Biochemist: The target is a DUF6455 domain-containing protein from Rhodospirillales: MYQMFPSGEAPQSPLMREAMKVHGVDGADVPDGLLRLANARCLKCQDADACFAWLTGKSDAGAYRWFCPNAKLFDGLPKTQKH

The starting antibody Fv, numbered sequentially along each chain, is: VH: QVQLVQSGAEVKKPGSSVKVSCKASGGFSSDDEISWVRQAPGQGLEWMGWITLGNGETNYAQKFQGRVIITADESSNTAYMELNSLKSEDTAVYYCAKIWVDVAETGGYYSTELKMIWGQGTMVTVSS VL: DIVLTQTPLSLPVSLGDQASISCRSSQSLQISKTLNLLHWYLQKPGQSPKLLIYKASNRASGVPDRFSGSGSGTDFTLKISRVEAEDLGVYFCSQFGFKDPMTFGAGTKLELK

Computed backbone of the complex, before any changes:
Amino acid sequence: MYQMFPSGEAPQSPLMREAMKVHGVDGADVPDGLLRLANARCLKCQDADACFAWLTGKSDAGAYRWFCPNAKLFDGLPKTQKH
Amino acid sequence: QVQLVQSGAEVKKPGSSVKVSCKASGGFSSDDEISWVRQAPGQGLEWMGWITLGNGETNYAQKFQGRVIITADESSNTAYMELNSLKSEDTAVYYCAKIWVDVAETGGYYSTELKMIWGQGTMVTVSS
Amino acid sequence: DIVLTQTPLSLPVSLGDQASISCRSSQSLQISKTLNLLHWYLQKPGQSPKLLIYKASNRASGVPDRFSGSGSGTDFTLKISRVEAEDLGVYFCSQFGFKDPMTFGAGTKLELK
Repeated sequence: MYQMFPSGEAPQSPLMREAMKVHGVDGADVPDGLLRLANARCLKCQDADACFAWLTGKSDAGAYRWFCPNAKLFDGLPKTQKH
Repeated sequence: QVQLVQSGAEVKKPGSSVKVSCKASGGFSSDDEISWVRQAPGQGLEWMGWITLGNGETNYAQKFQGRVIITADESSNTAYMELNSLKSEDTAVYYCAKIWVDVAETGGYYSTELKMIWGQGTMVTVSS
Repeated sequence: DIVLTQTPLSLPVSLGDQASISCRSSQSLQISKTLNLLHWYLQKPGQSPKLLIYKASNRASGVPDRFSGSGSGTDFTLKISRVEAEDLGVYFCSQFGFKDPMTFGAGTKLELK
């Protein structure tokens, strides 16, 4: 059953897309260069199954800080929490 | 290199408050996490709480909720821990620890390297 | 809260001995097949703690390769292949990054016989 992530979005990483939603980051507001960097990291992430566990609520909301290569990138982006 | 320098030892009376400072020689980044951990004489380590500098979010251990305030001053590169309503049981060495991760790459795959440094500790003695 | 139980609490050794310290968690610390959020520290006398091993098996920068960590789930081990005088002190395991609050084992004192 679980040998892989949720069904993949062809252009990039479906885990990254879901992670961006949880971070409150709108992809339209991300400079293209940063989005390409984030995609590259997620596509070759050693800890993708930890990301899936985090996205499904199996670890604390802040757990991504310790395994996600994009943690600093996402934390530095504008959040929808302004609203 | 990067060091955390804490304020000096303090002797306090029961019922008073203490505010311990923790200054980073290399400064704080917005993604740094500062934890405060104490160690009573002859005992183990007890986590008190943290602050995440990127968004200012704090999280306190339930035992200290309502008595501890953790703050940071970006302009002075200093974090603070204030503990109110002191009791003799609060006698301990108080440490700050800076925790962060760097991106690591091995064989074309990405992961994280965890980094941590600790301050020298601040002895707080609570006695009548 | 996640309880970490260290054994032994005191470990007398001669220099050059191999040392082995256990840390058992009340809950699994395994977030994925390869990722366990269990960490090891050394506190030398009169000093603050220093990170040795992170994520169960990774040596922190500058830590000699005589230190190794292993284990998964609830059972973790720190090994020192040849104890040196500078290795004496109290070893702690901790968990953080998995669930708050961050917690620590009670410590294992590595001391000369």

Structural biologist: Every structure and binding outcome here is a prediction, with no measurement behind it.

Biochemist: Would you expect heavy-chain valine 103 to isoleucine, with threonine 112 to aspartate, to loosen the binder's hold?

Structural biologist: Yes, the predicted hold loosens greatly, so the start remains our reference. Val103 lies against target Arg41 and Pro69, while Thr112 hydrogen-bonds to the target's Trp66 backbone and touches Phe67 and Cys68. The variant cannot be placed reliably. Burying a charge at 112 may be costly, but either substitution could be responsible.

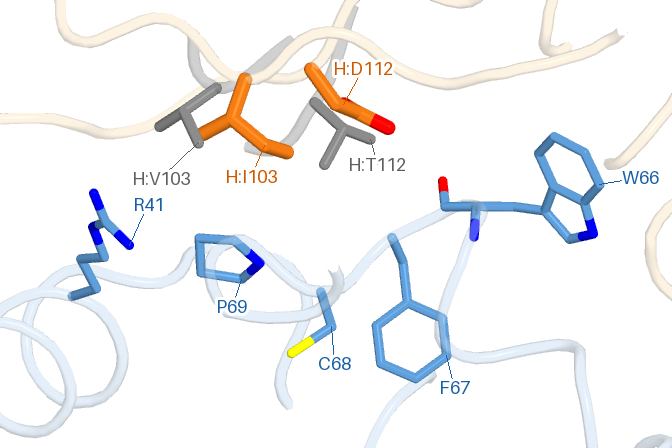
Heavy-chain valine 103 to isoleucine and threonine 112 to aspartate near target Arg41, Trp66, Phe67 and Pro69, with old side chains gray, new ones orange and target residues blue. The close-ups each come from a single predicted structure, whose polar contacts are dashed; a bond that most other predictions lack is treated as absent in the text.

Biochemist: With heavy-chain glycine 54 to leucine and valine 101 to threonine, is the binder stronger or weaker?

Structural biologist: Stronger, as predicted, and this becomes the reference. Gly54 has no steady contact, whereas leucine reaches target Asp75. Threonine, shaped much like valine, keeps the contact with target Trp66 and the backbone hydrogen bond to Lys72. The added surface at 54 may help, though neither substitution is tested alone.

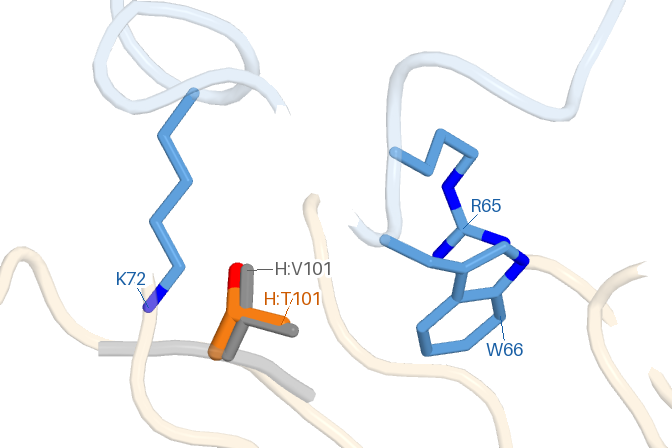
Heavy-chain valine 101 to threonine, with target Arg65, Trp66 and Lys72.

Biochemist: Could light-chain serine 32 to threonine, with phenylalanine 96 to tyrosine, boost affinity?

Structural biologist: No, predicted binding falls, and the reference stays. Position 32 still touches target Asp49 and Ala50, and 96 still meets Trp66. Around that tryptophan, light-chain Leu37 and Gly97 gain contacts while heavy-chain Glu33 loses one. That reshuffling does not clearly explain the decline.

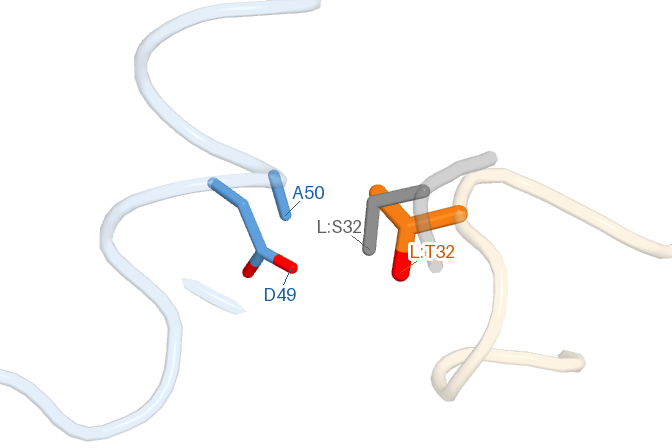
Light-chain serine 32 to threonine, with target Asp49 and Ala50.

Biochemist: Would heavy-chain tyrosine 109 to glutamate loosen the hold?

Structural biologist: Yes, it is predicted to loosen, so we keep tyrosine. The ring rests against target Lys44 and Gln46; glutamate retains only Gln46, and heavy-chain Thr112 loses target Cys68. A broad ring apparently suits the lysine's hydrocarbon stretch better than an opposite charge does.

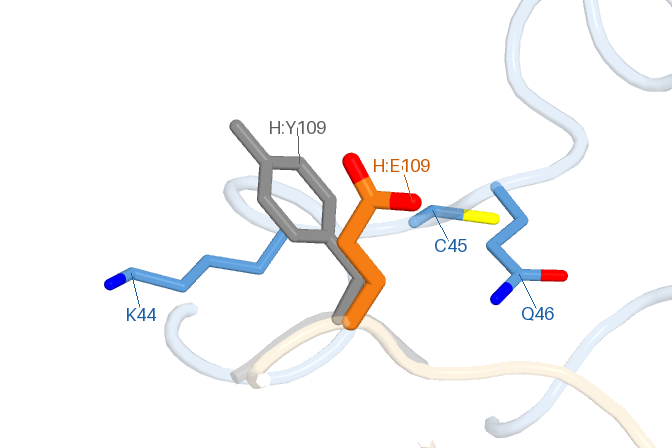
Heavy-chain tyrosine 109 to glutamate, with target Lys44, Cys45 and Gln46.

Biochemist: Does light-chain leucine 37 to methionine make a stronger or weaker binder?

Structural biologist: Stronger in the prediction, making it the new reference. Leucine has no consistent contact, but the longer, flexible methionine reaches target Trp66, plausibly filling space beside the ring. Light-chain Phe98 also gains contact with target Ser59 and a backbone hydrogen bond with Asp60.

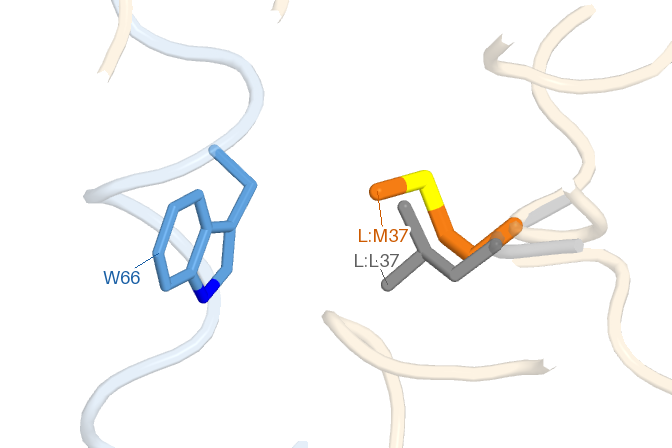
Light-chain leucine 37 to methionine, with target Trp66.

Biochemist: Could heavy-chain glycine 108 to aspartate improve binding?

Structural biologist: No, computed binding drops, and glycine stays. Both residues only graze target Lys44, so no salt bridge appears. Heavy-chain Ser111 loses target Gln46, while Thr112 gains Pro69. Perhaps this loop needs glycine's backbone freedom.

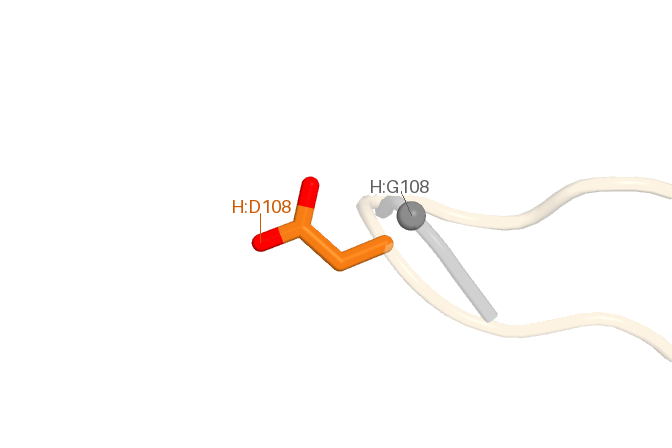
Heavy-chain glycine 108 to aspartate, with no target residue close enough to draw.

Biochemist: Would you expect heavy-chain valine 103 to tyrosine, with serine 111 to asparagine, to loosen the hold?

Structural biologist: Yes, the modelled hold is far looser, and we drop both. In the reference, Val103 meets target Arg41 and Pro69, and Ser111 meets Gln46. The variant has no dependable bound arrangement. Both replacements are larger, so crowding is possible, but I cannot separate their effects.

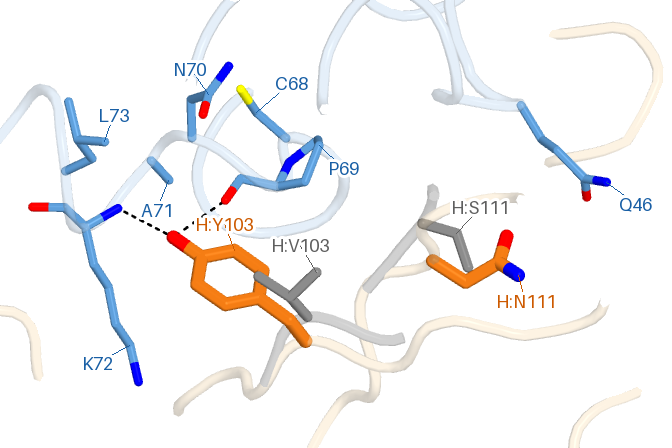
Heavy-chain valine 103 to tyrosine and serine 111 to asparagine, with target residues including Gln46, Pro69 and Lys72.

Biochemist: Stronger or weaker with heavy-chain glutamate 33 to serine and glycine 108 to leucine?

Structural biologist: Weaker, by prediction, so the reference holds. Glu33 forms a salt bridge with target Arg65 and leans on Trp66; short, neutral serine loses the bridge and only brushes the ring. Leu108, like glycine, scarcely reaches target Lys44. Heavy-chain Tyr109 loses that lysine, although Thr112 gains target Pro69. Either the missing charge pair or a stiffer loop could contribute.

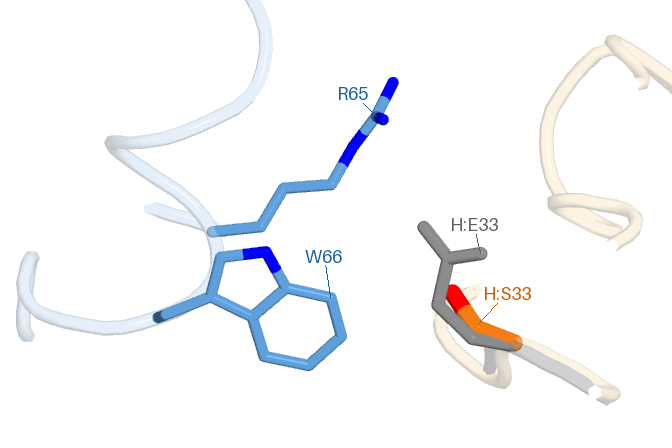
Heavy-chain glutamate 33 to serine, with target Arg65 and Trp66.

Biochemist: Could heavy-chain aspartate 31 to glutamate, with tyrosine 110 to alanine, raise affinity?

Structural biologist: No, predicted affinity falls sharply, and neither is kept. Position 31 still touches target Lys72. Ala110 preserves tyrosine's backbone hydrogen bonds with target Lys44 and Gln46 and its contacts with Lys44 and Pro69, but loses Ala40 and Arg41. Heavy-chain Tyr109 also loses Lys44, which gains a salt bridge with heavy-chain Glu105. Removing the ring is the likelier cause, though it is not isolated.

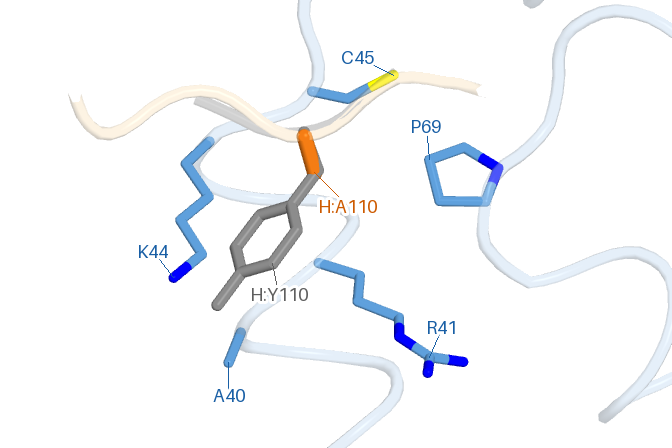
Heavy-chain tyrosine 110 to alanine, with target Ala40, Arg41, Lys44 and Pro69.

Biochemist: Would heavy-chain threonine 112 to valine, with light-chain isoleucine 31 to valine, loosen the hold?

Structural biologist: No, the predicted hold is about the same, and the reference stays. Val112 gives up the hydrogen bond to target Trp66 but nestles among Trp66, Phe67, Cys68 and Pro69, so nonpolar contact may compensate. Light-chain position 31 touches target Ala50 either way.

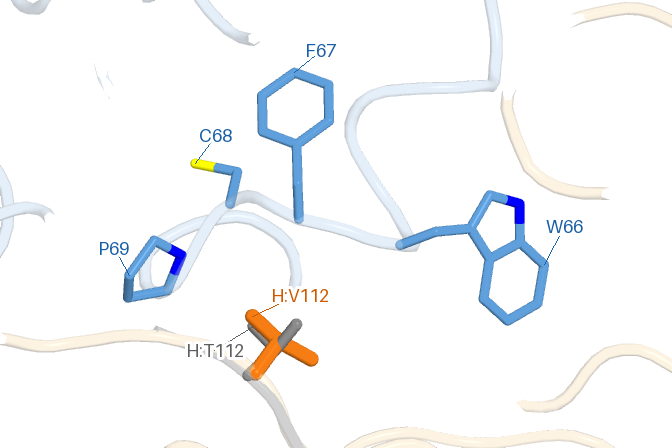
Heavy-chain threonine 112 to valine, with target Trp66, Phe67, Cys68 and Pro69.

Biochemist: How would you call heavy-chain glycine 108 to serine with tyrosine 110 to asparagine, stronger or weaker?

Structural biologist: Much weaker in the prediction, so both are discarded. No trustworthy complex emerges, leaving the new contacts unknown. Asparagine seems too small to cover target Ala40, Arg41, Lys44 and Pro69 as tyrosine does, and serine may restrict the loop where glycine skims Lys44.

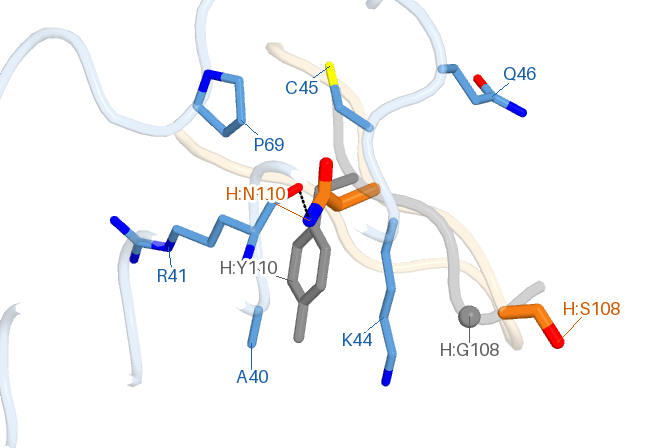
Heavy-chain glycine 108 to serine and tyrosine 110 to asparagine, with target Ala40, Arg41, Lys44, Gln46 and Pro69.

Biochemist: Could heavy-chain isoleucine 99 to threonine, with light-chain serine 32 to methionine, boost binding?

Structural biologist: No, predicted binding stays roughly level, leaving the reference in place. Position 99 still contacts target Trp66, and Met32 keeps Asp49 while trading Ala50 for Ala53. Light-chain Phe98 gains target Lys58, and light-chain Asp100 is no longer close to the like-charged target Asp60, but light-chain Lys55 loses its hydrogen bond to Trp66. These shifts may cancel.

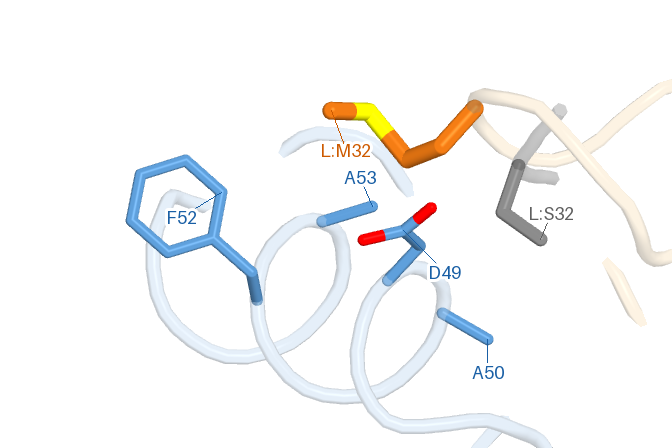
Light-chain serine 32 to methionine, with target Asp49, Ala50, Phe52 and Ala53.

Biochemist: Would heavy-chain tyrosine 110 to phenylalanine, with light-chain phenylalanine 96 to tyrosine, loosen the hold?

Structural biologist: Yes, the computed hold loosens a great deal, so we keep neither. Without the hydroxyl, Phe110 loses only target Ala40. Light-chain Tyr96 still meets target Trp66, but heavy-chain Trp50 no longer does. Such modest changes do not explain so large a drop. Both positions also figure in earlier predicted declines, always with a partner, so blame remains unassigned.

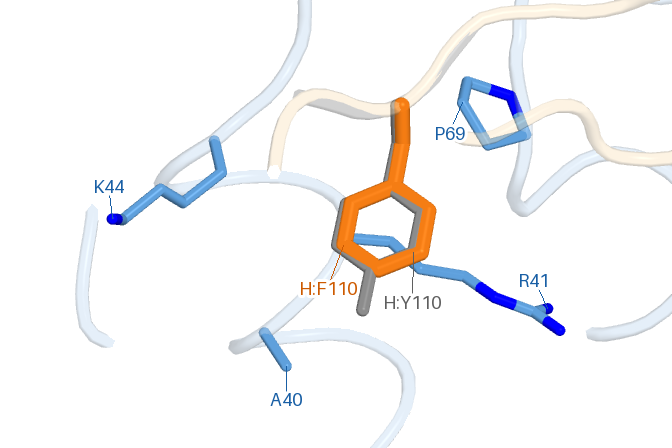
Heavy-chain tyrosine 110 to phenylalanine, with target Ala40, Arg41, Lys44 and Pro69.

Biochemist: Is heavy-chain methionine 116 to glutamate a stronger or weaker binder?

Structural biologist: Neither; it is predicted to be comparable, and methionine stays. Neither residue consistently touches the target, which may be why the charge is tolerated. Light-chain Lys55 loses its hydrogen bond to the target's Trp66 backbone at no evident cost.

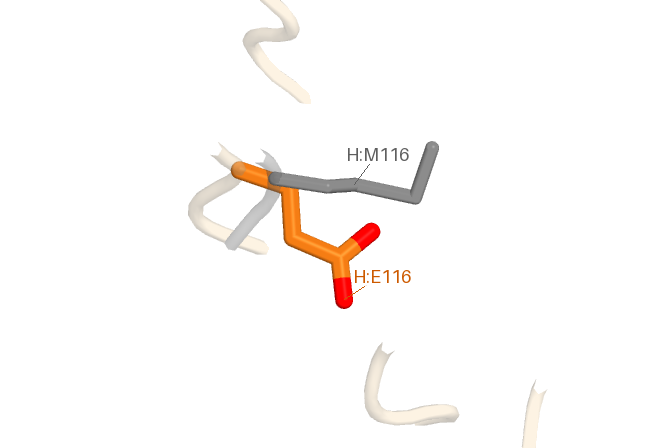
Heavy-chain methionine 116 to glutamate, with no target residue near enough to draw.

Biochemist: Could heavy-chain aspartate 31 to asparagine boost affinity?

Structural biologist: No, predicted affinity is about level, and the reference stands. Asparagine keeps the contact with target Lys72 and adds a hydrogen bond to Asp75. That gain may be offset by losing a negative charge near the lysine.

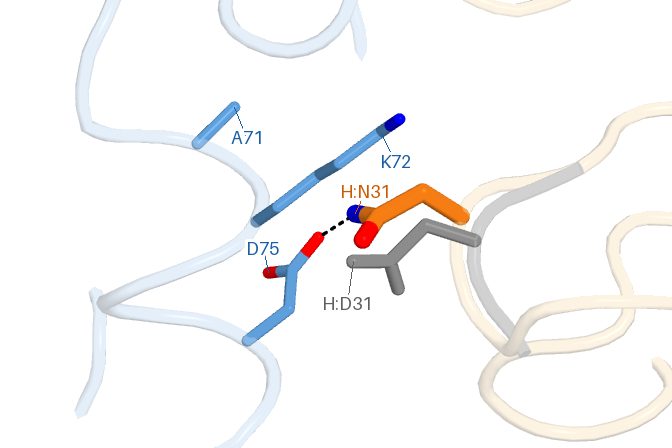
Heavy-chain aspartate 31 to asparagine, with target Ala71, Lys72 and Asp75.

Biochemist: Which design is best overall?

Structural biologist: The reference from round five, carrying heavy-chain glycine 54 to leucine and valine 101 to threonine, plus light-chain leucine 37 to methionine. It is predicted to bind far better than the start, with moderate confidence in the modelled interface. Its sequence is: VH: QVQLVQSGAEVKKPGSSVKVSCKASGGFSSDDEISWVRQAPGQGLEWMGWITLLNGETNYAQKFQGRVIITADESSNTAYMELNSLKSEDTAVYYCAKIWTDVAETGGYYSTELKMIWGQGTMVTVSS VL: DIVLTQTPLSLPVSLGDQASISCRSSQSLQISKTLNMLHWYLQKPGQSPKLLIYKASNRASGVPDRFSGSGSGTDFTLKISRVEAEDLGVYFCSQFGFKDPMTFGAGTKLELK

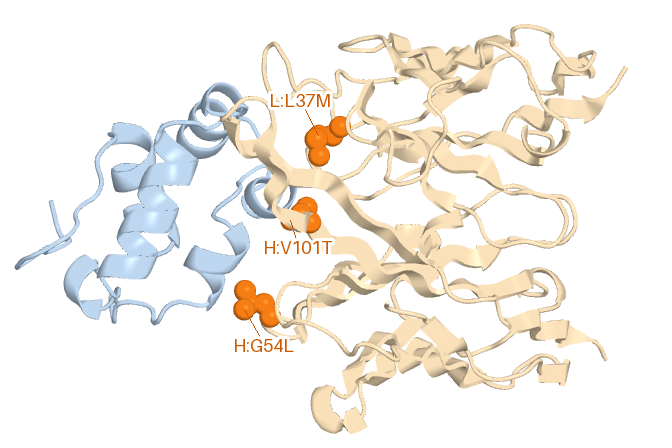
The final complex, with the target pale blue, the binder pale orange and side chains that differ from the start as orange spheres.

Biochemist: What does this target want from a binder?

Structural biologist: The predictions favor enclosing target Trp66 with largely nonpolar side chains: heavy-chain Trp50 and Ile99, and light-chain Phe96 and Met37, the one improvement traced to a single substitution. Alongside, they favor heavy-chain Glu33 pairing with target Arg65, and the combination of heavy-chain Leu54 and Thr101 near target Asp75 and Lys72.

Across target Ala40, Arg41, Lys44, Gln46 and Pro69, they favor heavy-chain tyrosines at 109 and 110, flexible Gly108, and compact Val103 and Ser111. Heavy-chain 112 seems to suit a small, uncharged side chain, while heavy-chain 31 and 116 allow some latitude.

They disfavor acids at heavy-chain 108 and 109, despite the nearby target lysine. On evidence from paired substitutions only, they also caution against replacing heavy-chain Tyr110, enlarging Val103, putting aspartate at 112 or adding a hydroxyl to light-chain Phe96.